Engineer: The target is the WLM domain-containing protein from Anaerotruncus colihominis: MRRFKDPFLNSPCGLLALAFAELYPGKEYDAQLVPDIVDKEGSQVCGCTTIPKEPGERPLVEISGQLRIVDMLEIFAHELAHVATGNQEDDHGPKFEEAFEAIHAKYEELAEQYLGNEKEQDHE

The starting nanobody, numbered sequentially along its chain, is: DVQLQESGGGLVQAGGSLRLSCAASGSISRFSFMGWWRQAPGKEREFVARISSGGITYLADSVKGRFTISIDSAENTLALQMNRLKPEDTAVYYCFAFRGQRYWGQGTQVTVSS

Structure prediction before any mutation:
Amino acid sequence: MRRFKDPFLNSPCGLLALAFAELYPGKEYDAQLVPDIVDKEGSQVCGCTTIPKEPGERPLVEISGQLRIVDMLEIFAHELAHVATGNQEDDHGPKFEEAFEAIHAKYEELAEQYLGNEKEQDHE
Amino acid sequence: DVQLQESGGGLVQAGGSLRLSCAASGSISRFSFMGWWRQAPGKEREFVARISSGGITYLADSVKGRFTISIDSAENTLALQMNRLKPEDTAVYYCFAFRGQRYWGQGTQVTVSS
């Protein structure tokens, strides 16, 4: 049963997921909000992407549920850039930053369409 | 129309500090994020730092612990504080802002002598 086939547009993270899917068709992943994310030293972190070794397994993106919504957008876009580039070795390199910007640009494009441009060209 | 103007570049001795500023036409709050890239002669542009509208910052590994990025909303400026400068930091530094696309400043030269 689907509860919100289109309502991801009423969720900031849903629009980011749509943006990613349009930019990277075929790059699948699972995502979840979790109450708390800790690294191996026990320190809290805002997001985490786990890239599996086996073909056919999906990356897992985790986002802390303790974040403000505006911070969730930034963190989720950051974690999606890890999925786009295939993980950690290029953190903050040109490829990572290009993916991050592309995801942001697509999100902003979709957000404008979702809000319904006041100047629609098709009908008045 | 987006206009970005950098200031604060110059010549400095290794180990020294500089503070770059970027002024924007109109409110900087309209951008999703702002930041700095740099380009040394004969090299590709490289990311230095960015800051989101929510205050989340990311810095390139080569500058972590030495550079700080900040926004002063009251002054409508982006800043980059650069400490412990090294000759490898010599480059033209570009302010950028992002809202659907990148907007670039014209760049300011930073030269670090040994």

Analyst: All structures and effects on binding here are computed by a model, not measured.

Engineer: What happens with Ser52 to His and Tyr58 to Trp, in the binder's CDR2?

Analyst: The pair is predicted to boost binding. Ser52 rests against target Glu74, whereas histidine also hydrogen-bonds to it and reaches target Phe100. Tryptophan keeps tyrosine's packing on target His78 and His92 and adds Ile75. The larger rings plausibly fill the site better, though their contributions can't be separated. Both enter the parent sequence.

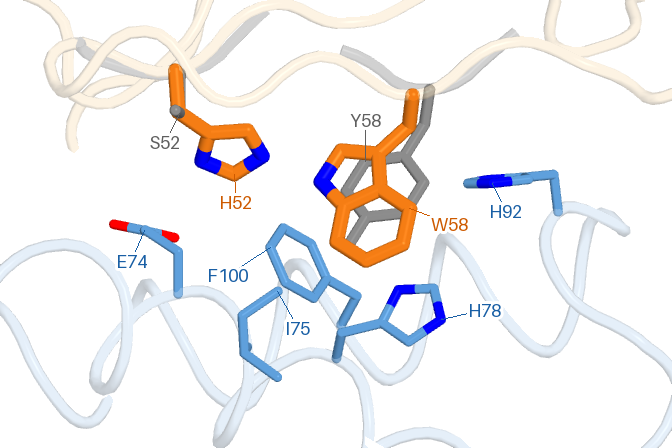
Ser52 to His and Tyr58 to Trp beside target Glu74, Ile75 and His78, with old side chains gray, new ones orange and target residues blue. Throughout, dashed lines are the polar contacts of just the one model drawn; the description keeps to bonds found in a majority of the models.

Engineer: And Arg50 to Thr, also in CDR2?

Analyst: It is a far poorer predicted binder, with no reliable placement on the target. Arg50 forms a salt bridge with target Glu97 and lies against target Phe100. Short, neutral threonine probably can't do either.

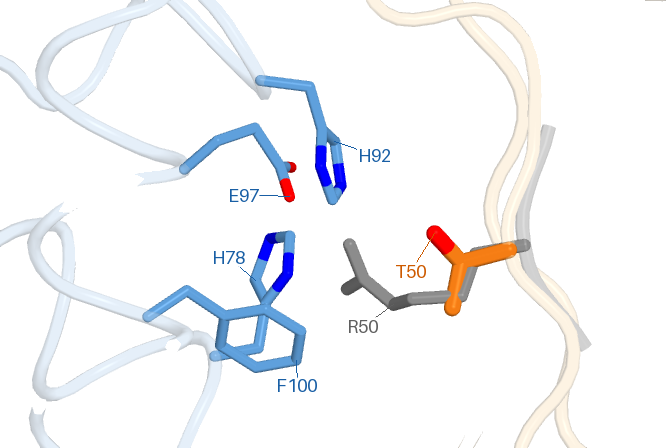
Arg50 to Thr, with target Glu97 and Phe100.

Engineer: What about Gly54 to Ser in CDR2 with Gly100 to Leu in CDR3?

Analyst: Predicted binding falls sharply, and the pose becomes uncertain. The glycine backbones hydrogen-bond to target Arg68 and Glu108, respectively. A side chain could disturb either loop, but I can't tell which is responsible.

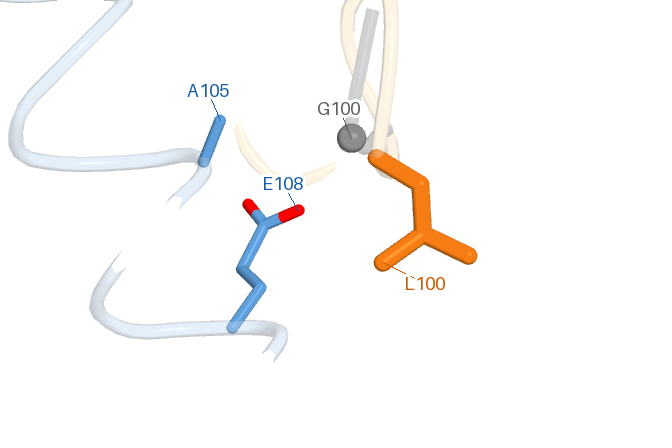
Gly100 to Leu, overlaid on the parent's pose near target Ala105 and Glu108.

Engineer: How does Phe96 to Asn fare, at the base of CDR3?

Analyst: By the model, it is much less likely to bind, and it finds no convincing fit. Phe96 touches target Glu101. Its ring may also support the loop in a way small, polar asparagine can't.

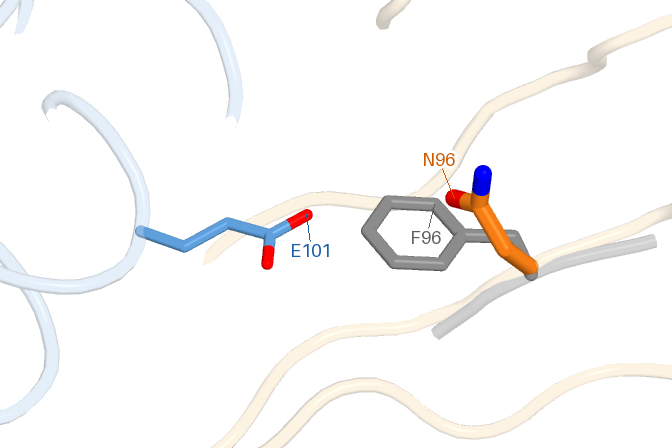
Phe96 to Asn, beside target Glu101.

Engineer: Suppose we combine Phe33 to Leu, in CDR1, with Phe96 to Gly?

Analyst: That is predicted to diminish binding greatly, leaving no dependable pose. Phe33 sits against target Phe100, Glu101 and His104, and Phe96 against Glu101. Two rings disappear from one patch, and either loss might suffice.

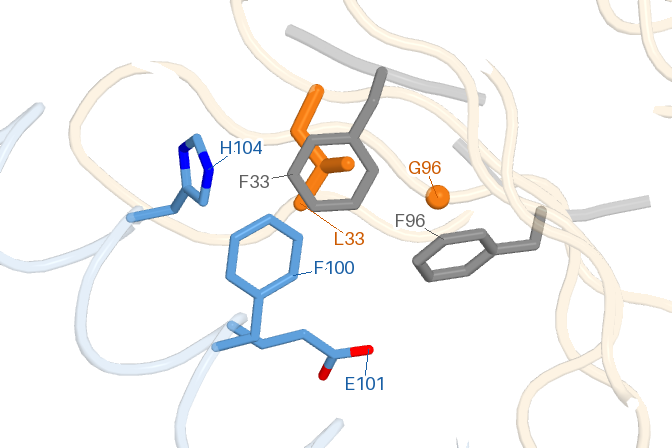
Phe33 to Leu and Phe96 to Gly, with target Phe100, Glu101 and His104.

Engineer: What of Ser32 to Tyr in CDR1 and Arg102 to Tyr in CDR3?

Analyst: This candidate is a much poorer predicted binder that the model can't place with confidence. Ser32 hydrogen-bonds to target Glu108, and Arg102 makes a salt bridge with target Glu101. Crowding at the first site or lost charge at the second could explain it.

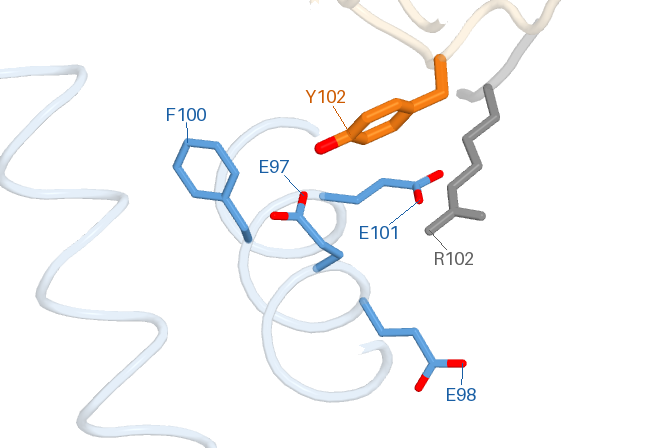
Arg102 to Tyr, near target Glu97 and Glu101.

Engineer: And Phe33 to Tyr with Phe98 to Tyr, in CDR3?

Analyst: Modelled binding drops steeply, with no trustworthy pose. Both rings lie on target Glu101 and His104, with Phe33 also on Phe100 and Phe98 on Ala105. One or both positions may lack room for a hydroxyl.

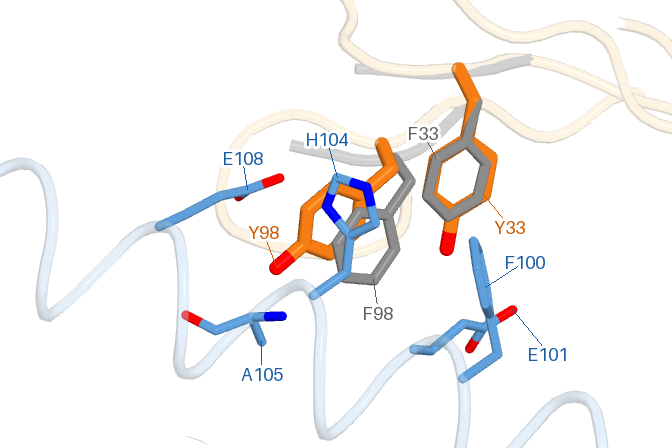
Phe33 to Tyr and Phe98 to Tyr, overlaid on the parent's pose by target Glu101 and His104.

Engineer: How about Ser32 to Glu with Arg50 to Lys?

Analyst: The model finds this far less likely to bind and settles on no pose. Glutamate puts a negative charge where serine bonds to target Glu108. Lysine stays positive but lacks the flat guanidinium group that may suit target Glu97 and Phe100. Either could be costly.

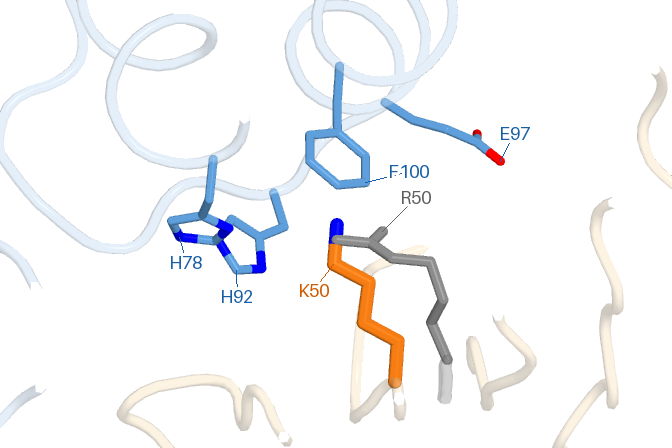
Arg50 to Lys, near target Glu97 and Phe100.

Engineer: What does Arg99 to Lys do in CDR3?

Analyst: Predicted binding is essentially unchanged. Both side chains are positive and only graze target Glu108. Binder Phe96 loses touch with target Glu101, suggesting that this contact itself matters little. The parent sequence keeps arginine.

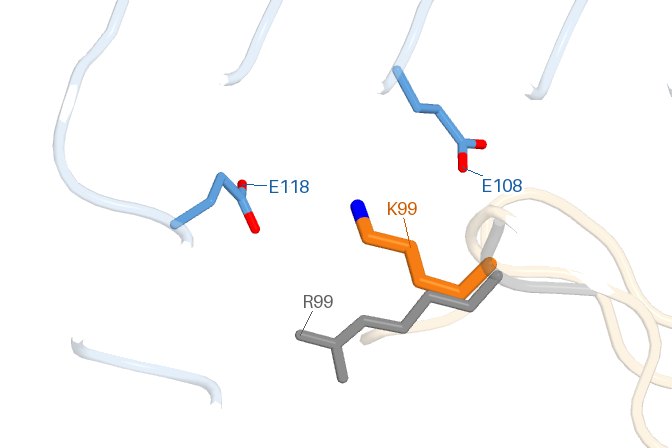
Arg99 to Lys, with target Glu108 and Glu118.

Engineer: And Gly100 to Phe in the same loop?

Analyst: It is a far better predicted binder. The backbone hydrogen bond to target Glu108 survives, and the new ring lies along Glu108, Glu109 and Glu112, probably covering the carbon stretches of those helical side chains.

Elsewhere, binder Arg50 gains a hydrogen bond to target His92, while Trp58 gains one to His78 and meets Glu74. Binder Phe96 and Arg102 stop packing against target Glu101, though Arg102's salt bridge remains. Phe100 joins the parent sequence.

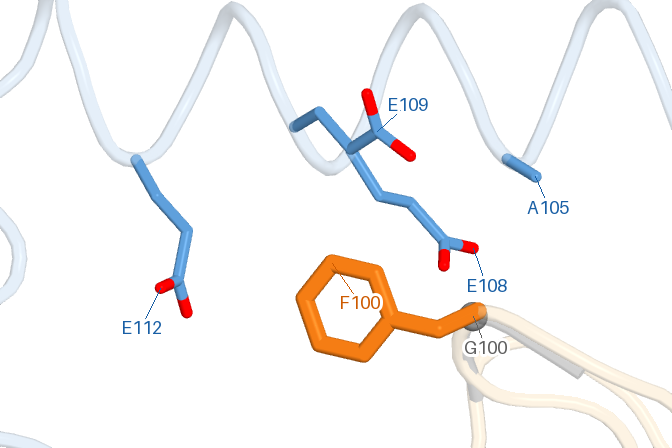
Gly100 to Phe, with target Glu108, Glu109 and Glu112.

Engineer: From there, what about Phe98 to Pro with Arg102 to Asn?

Analyst: Together they are predicted to diminish binding severely, and no clear pose emerges. Phe98 covers target Glu101 and Ala105, while Arg102 pairs with Glu101. The lost ring, lost charge or proline's constrained backbone could each contribute.

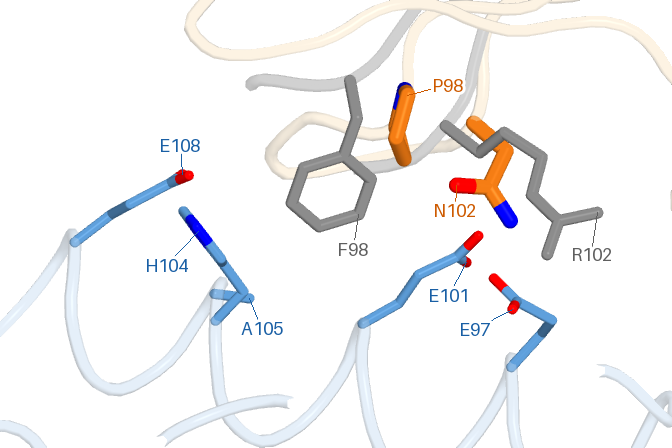
Phe98 to Pro and Arg102 to Asn, overlaid on the parent's pose near target Glu101 and Ala105.

Engineer: And Arg102 to Asp alone?

Analyst: It is much less likely to bind, by the model, and its placement is unreliable. An acid replaces the salt-bridge partner of target Glu101, presumably turning attraction into repulsion.

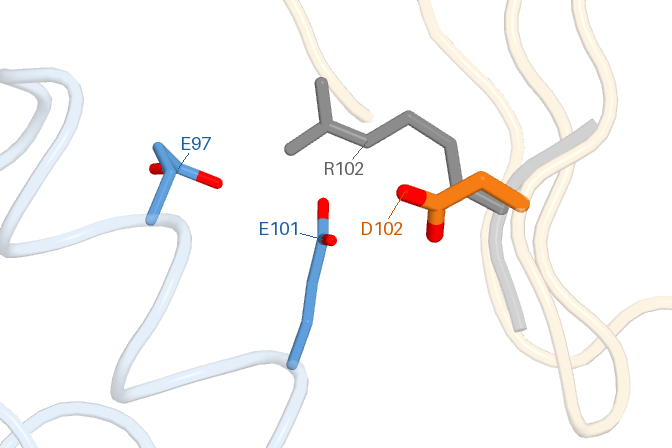
Arg102 to Asp, overlaid on the parent's pose near target Glu97 and Glu101.

Engineer: What about Phe33 to Leu by itself?

Analyst: This alone makes a far poorer predicted binder, without a credible pose. Phe33 now rests on target Phe100 and His104. Leucine is hydrophobic too, so the flat aromatic shape seems to matter.

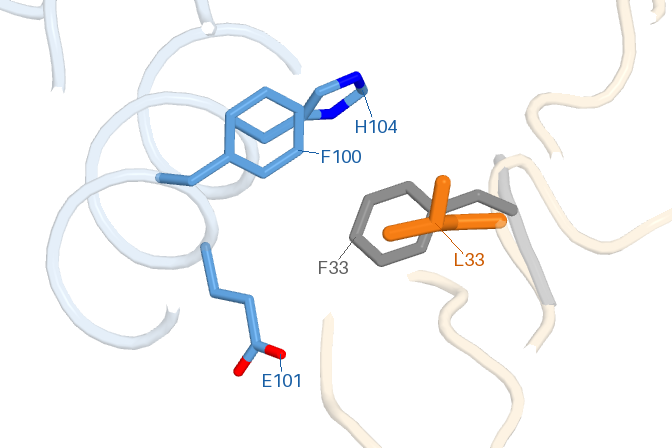
Phe33 to Leu, overlaid on the parent's pose by target Phe100 and His104.

Engineer: How does Ile56 to Tyr in CDR2 fare with Arg102 to Asn?

Analyst: Predicted binding is greatly diminished, and the model can't position the nanobody securely. Ile56 fits against target Asp71 and Ile75, where tyrosine may be too bulky. But removing Arg102's charge beside target Glu101 might be enough.

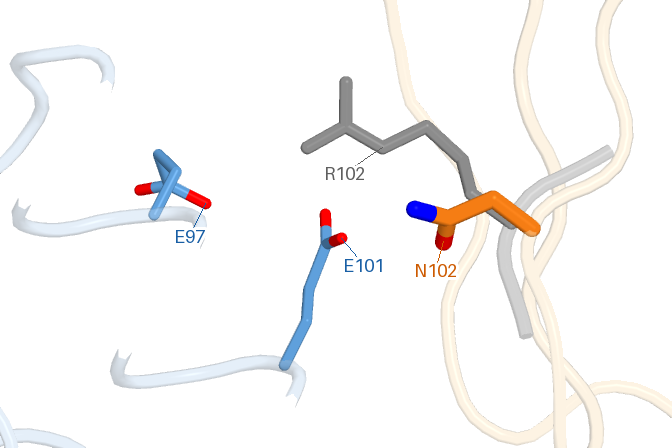
Arg102 to Asn, overlaid on the parent's pose near target Glu97 and Glu101.

Engineer: And Arg99 to Asp with Phe100 to Tyr?

Analyst: The candidate is far less likely to bind, by the model, with its pose in doubt. In this parent sequence, Arg99 forms a salt bridge with target Glu112, which aspartate would probably repel. Tyrosine retains the ring that lies on target Glu108, Glu109 and Glu112, and its own effect is unknown.

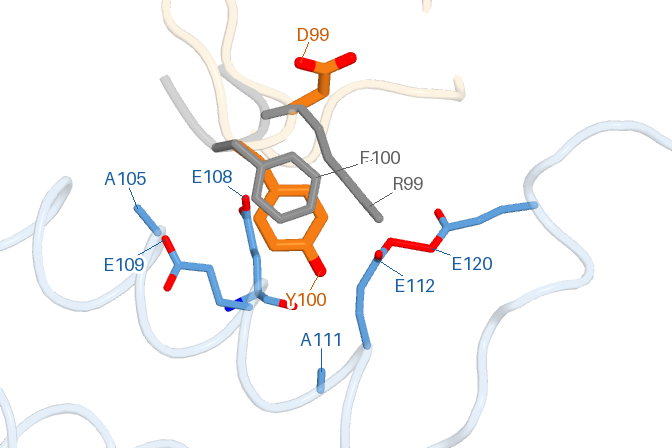
Arg99 to Asp and Phe100 to Tyr, overlaid on the parent's pose by target Glu108, Glu109 and Glu112.

Engineer: What about Arg99 to Pro with Arg102 to His?

Analyst: Computed binding declines heavily, and no firm pose remains. The arginines pair with target Glu112 and Glu101, respectively. Proline and mostly neutral histidine are unlikely to replace those charges, and proline may also reshape the loop.

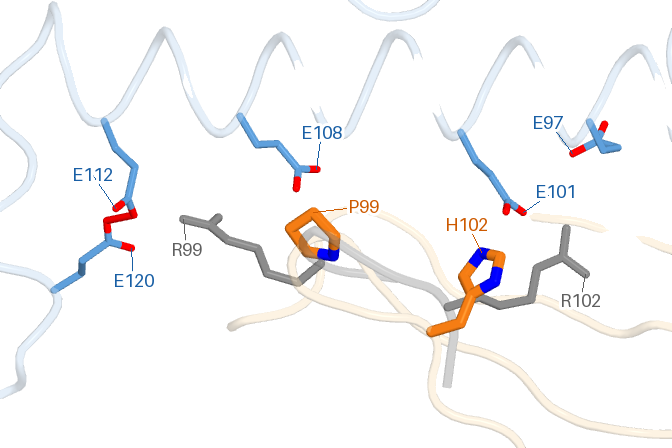
Arg99 to Pro and Arg102 to His, overlaid on the parent's pose near target Glu101 and Glu112.

Engineer: And Phe100 to Ser in the binder?

Analyst: It is a much poorer predicted binder, although it still docks. Serine keeps the backbone hydrogen bond to target Glu108 and adds another to that residue. However, the packing along Glu108, Glu109 and Glu112 disappears, as does binder Arg50's bond to target His92. Broad coverage appears to be worth more here than an extra hydrogen bond.

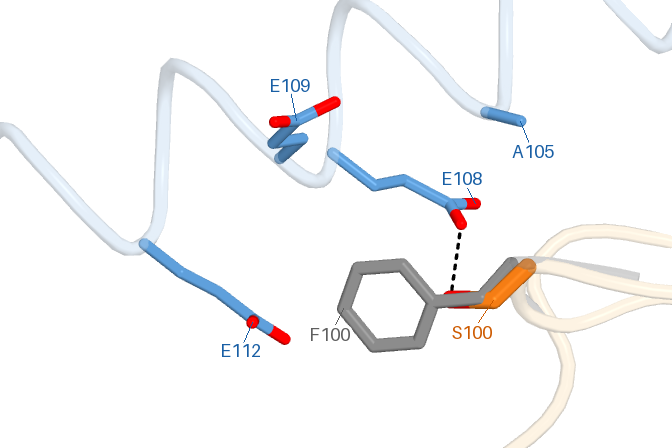
Phe100 to Ser, with target Glu108, Glu109 and Glu112.

Engineer: Which design comes out best overall?

Analyst: The one carrying Ser52 to His, Tyr58 to Trp and Gly100 to Phe. It is a far better predicted binder than the start, though its modelled interface is only moderately confident.

Its sequence is: DVQLQESGGGLVQAGGSLRLSCAASGSISRFSFMGWWRQAPGKEREFVARIHSGGITWLADSVKGRFTISIDSAENTLALQMNRLKPEDTAVYYCFAFRFQRYWGQGTQVTVSS

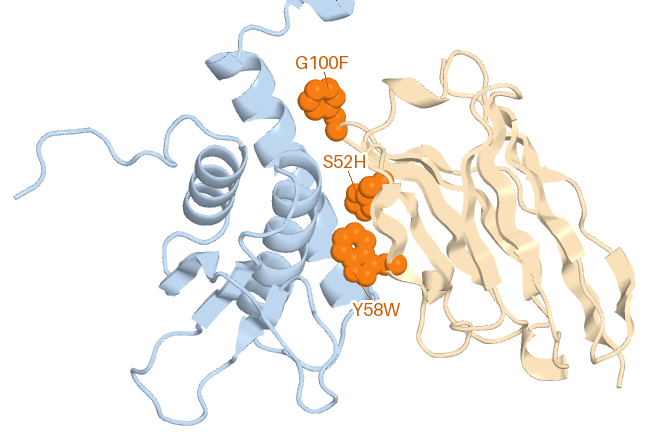
The final complex, with the target pale blue, the binder pale orange and changed side chains as orange spheres.

Engineer: So what does this target want from a binder?

Analyst: The predictions favor positive charges and aromatic rings against its acidic, largely helical surface. Binder Arg50, Arg102 and Arg99 pair with target Glu97, Glu101 and Glu112, respectively, although lysine is tolerated at 99 in the earlier parent sequence.

Among the binder's rings, they favor Phe33 against target Phe100 and His104, Phe100 along target Glu108 to Glu112, and Phe96, perhaps as loop support. His52 and Trp58 are favored as a pair around target Glu74, Ile75 and His78. Binder Ser32, Gly54, Ile56 and Phe98 also make contacts, but change only in combinations, so their individual needs remain uncertain. Framework Trp37 and Phe47 touch target Glu97 and go untested.

The predictions argue against putting acids opposite the target's glutamates, giving up the arginines at binder positions 50 and 102, or trading the rings at 33, 96 and 100 for smaller side chains.